Design review of a nanobody against a Eubacteriales transcriptional repressor

The target was a transcriptional repressor from Eubacteriales, or possibly one domain of it: MWRKEEIIEEFRKRGMRITQQRLVIFDVIAGNEWESCKEIYCEAAKRDRTIGMATVYRTVRVLEEIGVLKHGYQYAPLSRPEQEPVDKISQ

The starting nanobody, numbered sequentially along its chain, was: DVQLQASGGGSVQAGGSLRLSCVASQNILRFDFMGWYRQVPGSQRERVALIFPIGTYYAGSVEGRFTISRDNAKNSIYLQMNNLKPEDSAVYYCRALDEGDYWGQGTQVTVSS

Here is the predicted structure of the unmutated complex.
Amino acid sequence: MWRKEEIIEEFRKRGMRITQQRLVIFDVIAGNEWESCKEIYCEAAKRDRTIGMATVYRTVRVLEEIGVLKHGYQYAPLSRPEQEPVDKISQ
Amino acid sequence: DVQLQASGGGSVQAGGSLRLSCVASQNILRFDFMGWYRQVPGSQRERVALIFPIGTYYAGSVEGRFTISRDNAKNSIYLQMNNLKPEDSAVYYCRALDEGDYWGQGTQVTVSS
């Protein structure tokens, strides 16, 4: 199960920007299950009112492509055995 | 408002090489990643290669044969495809992701035996 610090490290090792808004989104996602990006947005926006829906959707898309989140309608942190996160997204 | 122009496809014999190019209408340093995807008719697009500000990713089926690269001065990414196989035949698309999710038009790659 992905923790916030593990998500941060995946971004850092790829040189992707980590904004305060993305940190809030990582907090919301880590260790929780969500049925939609809208639910993630609603929780993130409670914590930081400057967060918009577009920011959440784009962050979720990045997390899907690097294998932190499942593709599709269920957003839950994937288990972290020896999975290649990016390979799982492509399927 | 971001446009991606893919080119460099063509026909080649198995074992041959091709180099795909994708030119962006904006500075490519703005993107979280860019990459190449491919699609055979009747199938979903599959991820081939991604390039991040640091590091790359390759699908297992192309690792060691394909190389993604970036030229920031030309706002371009490339896919060098070596030792091509018939199963590499597909329409190849470039993609860029930041505040938007942008796709180029495809370029056809055909590898014959």

All structures and binding outcomes described here came from computation, and none was measured.

The first trial combined Y57E and R95N, and the model reported improved binding. In the binder's CDR2, Tyr57 had made no consistent contact, whereas Glu57 formed a salt bridge with target Arg14. In CDR3, Arg95 had paired with target Glu65 but lay close to the like charge of target Arg61; Asn95 gave up that pairing and hydrogen-bonded to Arg61. As the pose shifted, binder Phe33 met target Val62, Tyr37 hydrogen-bonded to target Arg61 and Leu50 settled against target Glu65, while Glu99 stopped packing against target Arg58. Better charge matching probably helped, though neither change could be credited alone. Both entered the working design.

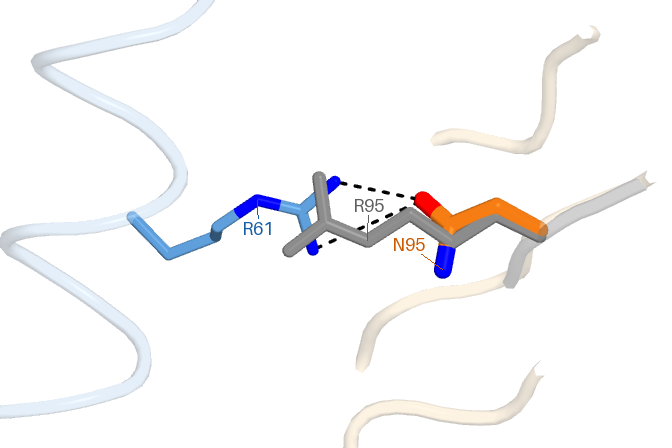
R95N beside target Arg61, with the old side chain gray, the new one orange and target residues blue. Here and below, any dashes link polar atoms that lie close in one sampled model; the description keeps to bonds found in a majority of the models.

The predicted effect of I54R with E57I on affinity was about neutral. In CDR2, Arg54 kept the backbone-to-backbone hydrogen bond and packing that Ile54 had with target Arg14, lost the packing against Gly15, and hydrogen-bonded to the backbone of target Arg12. Ile57 traded the Arg14 salt bridge for nonpolar contact with target Ile66. Gains and losses may have cancelled in the shifted pose, and the working design stayed as it was.

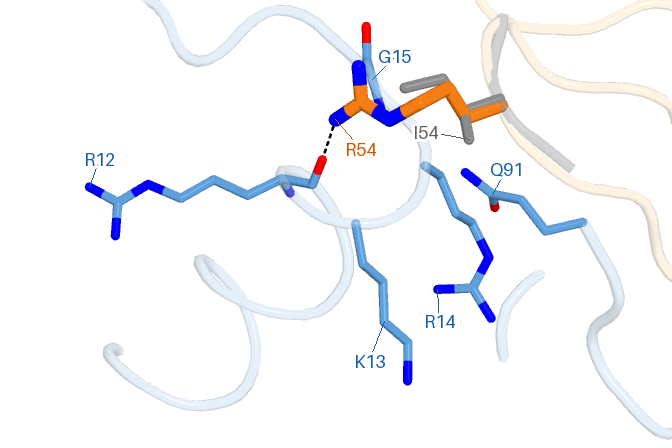
I54R with target Arg12, Lys13, Arg14 and Gly15.

The next trial examined N95G with G100N, and predicted binding was greatly diminished. Glycine at 95 removed the side chain that had hydrogen-bonded to target Arg61, while Asn100 added one where CDR3 had only grazed target Arg58. Moving a glycine may also have altered the loop's shape, but the variant could not be placed reliably on the target, and it was dropped.

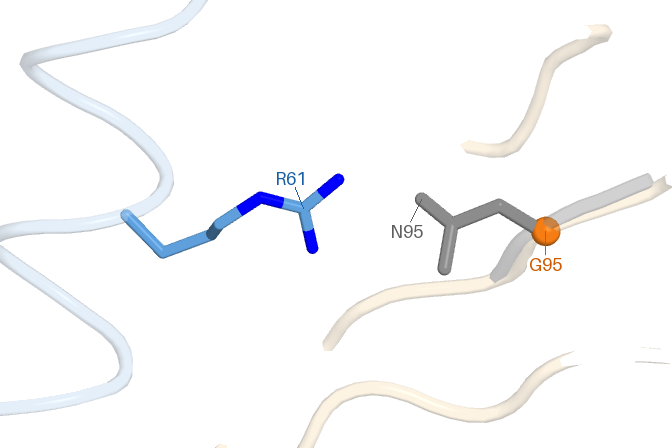
N95G overlaid on the earlier pose, beside target Arg61.

The D98Y variant was predicted to bind far worse than the working design and had no dependable pose. Asp98 in CDR3 had made only marginal contact with target Arg58, so the contacts did not explain a loss this large. Asp98 was retained.

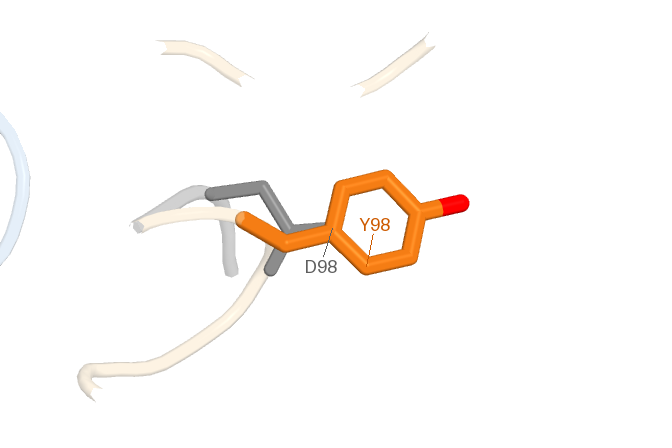
D98Y overlaid on the earlier pose, with no target residue close enough to be drawn.

The binder with I54L and G100S was expected to bind less tightly than the working design. Leu54 reproduced the backbone hydrogen bond to target Arg14 and the packing against Arg14 and Gly15, and Ser100, like the glycine before it, only brushed target Arg58. The pose moved, but the contacts offered no clear cause. Neither change was kept.

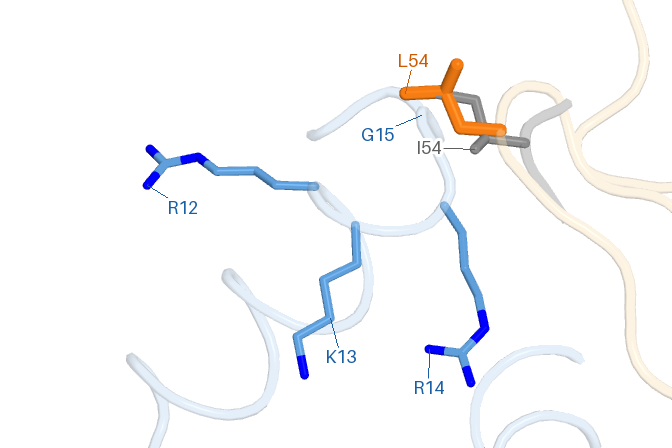
I54L with target Arg12, Lys13, Arg14 and Gly15.

Binding was next assessed for F52L with E57G, and was computed to be far weaker. Phe52 in CDR2 had rested against target Arg14, Met16 and Ile66, and Glu57 had paired with the same Arg14. The variant gave no trustworthy pose and was set aside. Losing the broad aromatic ring and the carboxylate together plausibly loosened CDR2's hold on this patch.

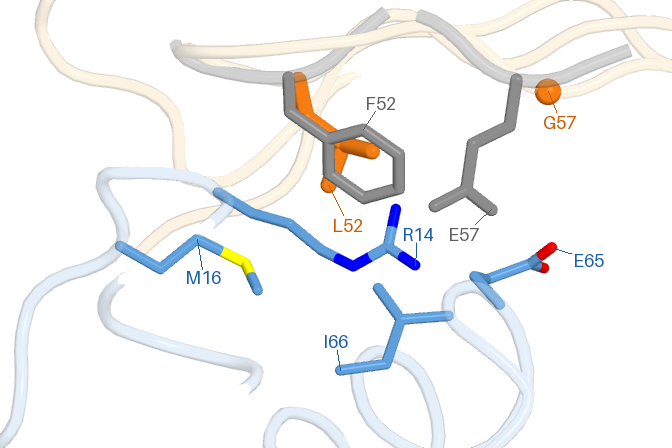
F52L and E57G with target Arg14, Met16, Glu65 and Ile66.

For L50H with G100T, the model reported severely impaired binding. Leu50 in CDR2 had lain against target Glu65, and Gly100 had scarcely reached target Arg58. A polar ring may have fitted poorly in the leucine's place, or branched threonine may have strained CDR3. No reliable pose emerged to distinguish these possibilities, and both changes were discarded.

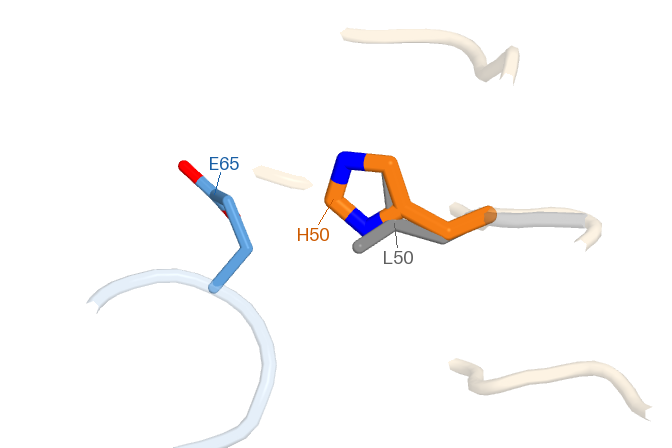
L50H overlaid on the earlier pose, beside target Glu65.

The predicted effect of I54D alone on affinity was strongly detrimental. Ile54 had packed against target Arg14 and Gly15, where a helix gives way to a loop, while the aspartate variant could not be placed with confidence. Backbone carbonyls exposed at the end of a helix tend to disfavor nearby negative charge, which could explain why an acid fared badly despite the basic target residues around it. Ile54 stayed.

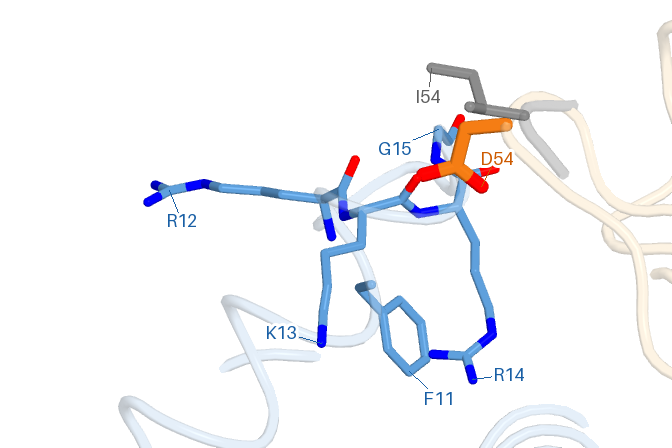
I54D overlaid on the earlier pose, with target residues Phe11 through Gly15.

The following trial examined R30Y, and predicted binding was enhanced. Arg30 in CDR1 had held no stable contact, and Tyr30 only skimmed target Arg17 in a shifted pose. So light a touch hardly explained the gain, although removing a positive charge near an arginine-rich surface may have helped. R30Y joined the working design.

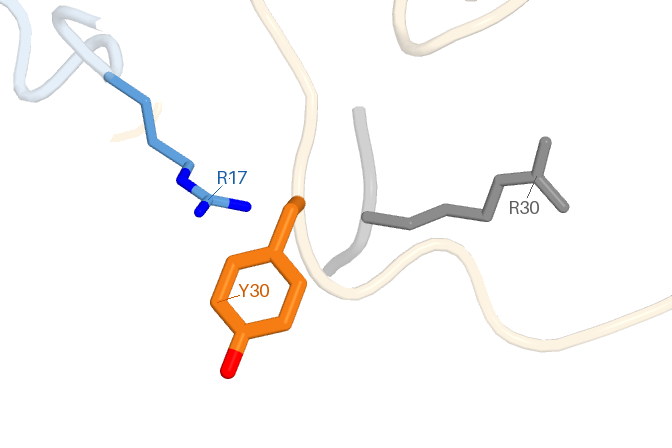
R30Y beside target Arg17.

With Y30S and E57I together, the prediction was for worse binding. Ser30 made a backbone hydrogen bond with target Arg17, which the tyrosine had only grazed, and the pose shifted. Ile57 again exchanged the salt bridge to target Arg14 for packing against Ile66. The new contacts apparently did not repay the loss of the ring, the charge or both, so Tyr30 and Glu57 remained.

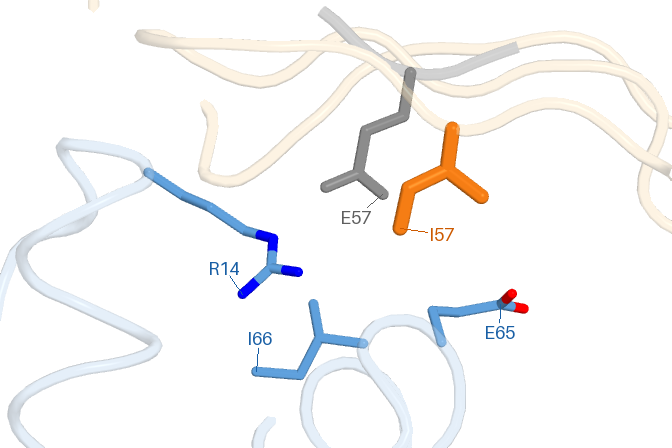
E57I with target Arg14, Glu65 and Ile66.

The binder with D98T was expected to bind more tightly than the working design. By this stage Asp98 had a backbone hydrogen bond with target Arg58, whereas Thr98 made only slight contact with that residue after the pose adjusted. The contacts therefore did not account for the improvement, and an effect on the shape of CDR3 was only a possibility. D98T was carried forward.

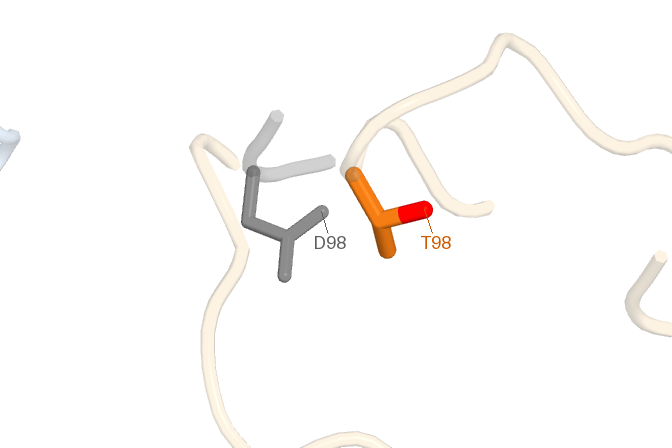
D98T, with no target residue close enough to be drawn.

Binding was then assessed for N95S with T98P, and was computed to be much weaker, with no dependable pose. Serine may have been too short to reproduce the hydrogen bond from Asn95 to target Arg61. Proline, replacing a threonine at the fringe of target Arg58, may have constrained the CDR3 backbone unfavorably. The effects could not be separated, and neither change was adopted.

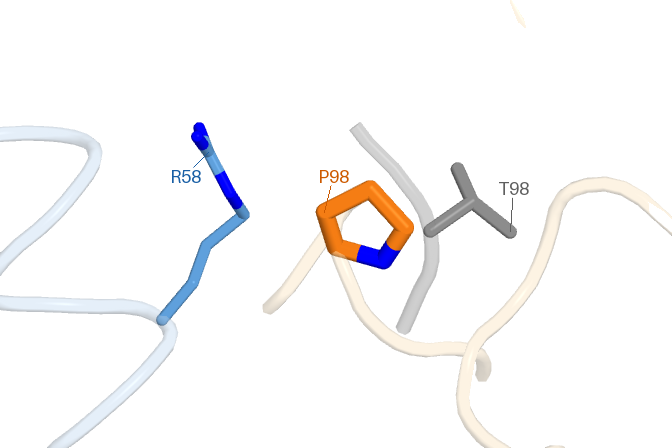
T98P overlaid on the earlier pose, beside target Arg58.

For I54E, the model reported greatly impaired binding. Position 54 lost its backbone hydrogen bond to target Arg14 and its packing against Arg14 and Gly15. The binder took a different pose, in which Glu54 hydrogen-bonded to the target's Tyr57. Together with I54D, this suggested that the original site disfavored an acid of either length. The working design kept Ile54.

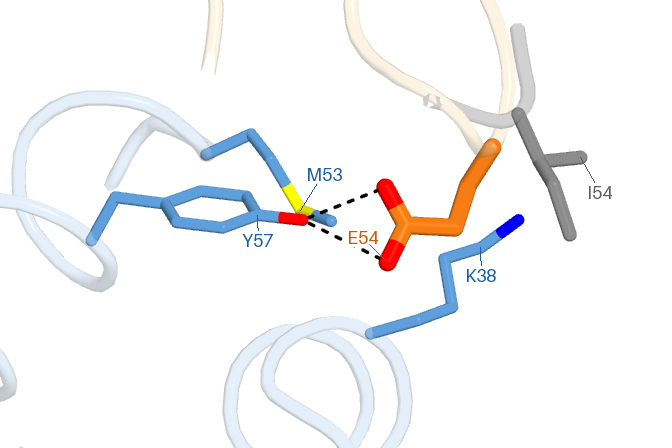
I54E with target Lys38, Met53 and Tyr57, the old binder laid onto the new pose.

The predicted effect of E57N with L97F on affinity was heavily detrimental. Neutral Asn57 lost the salt bridge and only brushed target Arg14, Glu65 and Ile66. In CDR3, Phe97 kept the leucine's packing against target Arg58 and Arg61 and also reached Val62. However, the pose shifted, costing Asn95 its hydrogen bond to target Arg61 and Glu99 its backbone hydrogen bond with target Arg58. The added packing seemingly could not offset these polar losses, and the pair was rejected.

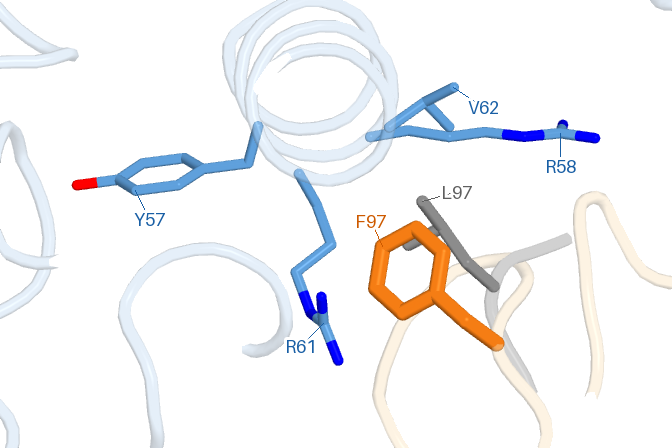
L97F with target Tyr57, Arg58, Arg61 and Val62.

Another trial examined N95Y, and predicted binding was sharply diminished. Tyr95 still hydrogen-bonded to target Arg61, but in the shifted pose that arginine lost its packing with binder Phe33 and its salt bridge with binder Asp101. Target Arg58 gained a salt bridge with binder Asp32 and a backbone hydrogen bond with Thr98, apparently without compensating. The bulky ring probably disturbed the arrangement around Arg61, and Asn95 was kept.

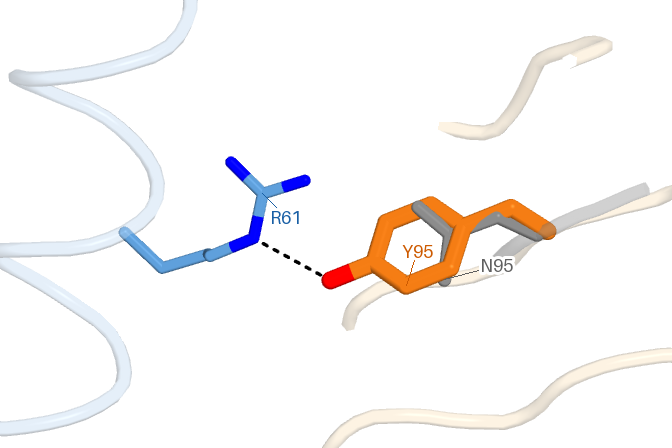
N95Y beside target Arg61.

The F52I variant was predicted to bind far worse than the working design. Ile52 still met target Arg14 but no longer reached Met16 or Ile66. As the pose moved, binder Ile54 lost its backbone hydrogen bond to target Arg14 and its contact with Gly15, although Asp101 gained packing against target Arg61. This suggested that the phenyl ring both spanned the patch and held the neighboring part of CDR2 in place. Phe52 was retained.

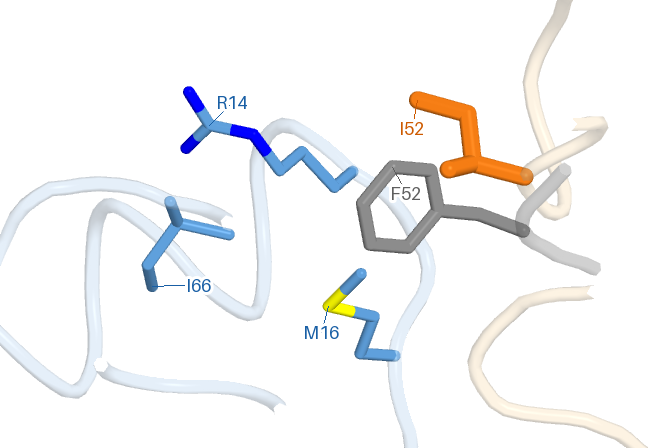
F52I with target Arg14, Met16 and Ile66.

The best design overall carried R30Y, Y57E, R95N and D98T. It was predicted to bind far better than the starting nanobody, with a confidently modelled interface. Its sequence was: DVQLQASGGGSVQAGGSLRLSCVASQNILYFDFMGWYRQVPGSQRERVALIFPIGTEYAGSVEGRFTISRDNAKNSIYLQMNNLKPEDSAVYYCNALTEGDYWGQGTQVTVSS

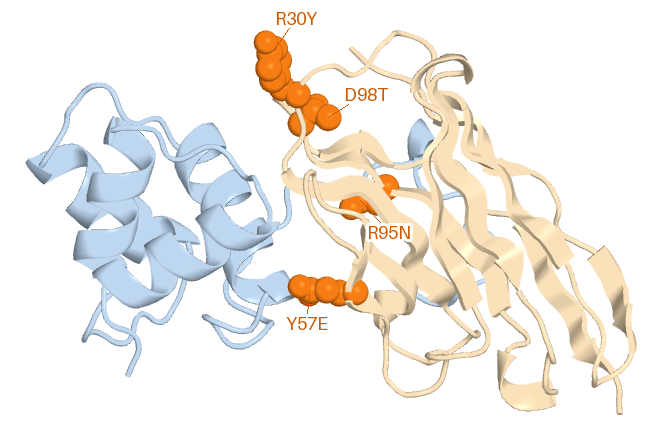
The whole final complex, with the target pale blue, the binder pale orange and the side chains that differ from the start as orange spheres.

The predictions favored a binder that held the target's Arg14 region with CDR2. That meant aromatic Phe52 spanning target Arg14, Met16 and Ile66, nonpolar Ile54 against Arg14 and Gly15 with its backbone hydrogen bond intact, and acidic Glu57 paired with Arg14. Replacing Glu57 broke even only when isoleucine there was accompanied by Arg54.

Around target Arg61, the favored arrangement was a compact, neutral hydrogen-bonding side chain at binder position 95, with Leu97 supplying packing and Asp101 a salt bridge. Binder Asp32, Phe33, Tyr37, Arg47 and Trp103 also contacted the target but were never varied, and Leu50 was changed only in a pair. At the margins, the predictions preferred Tyr30 and Thr98 for reasons the contacts left unclear.

The changes most clearly to avoid were an acid at 54, isoleucine at 52, and tyrosine at 95 or 98, each of which caused a large predicted loss on its own. Every replacement of Gly100 also accompanied a loss, though none was tested alone. Despite the target's many arginines, the predictions favored negative charge only in particular places, such as binder positions 57 and 101, where it formed a direct salt bridge.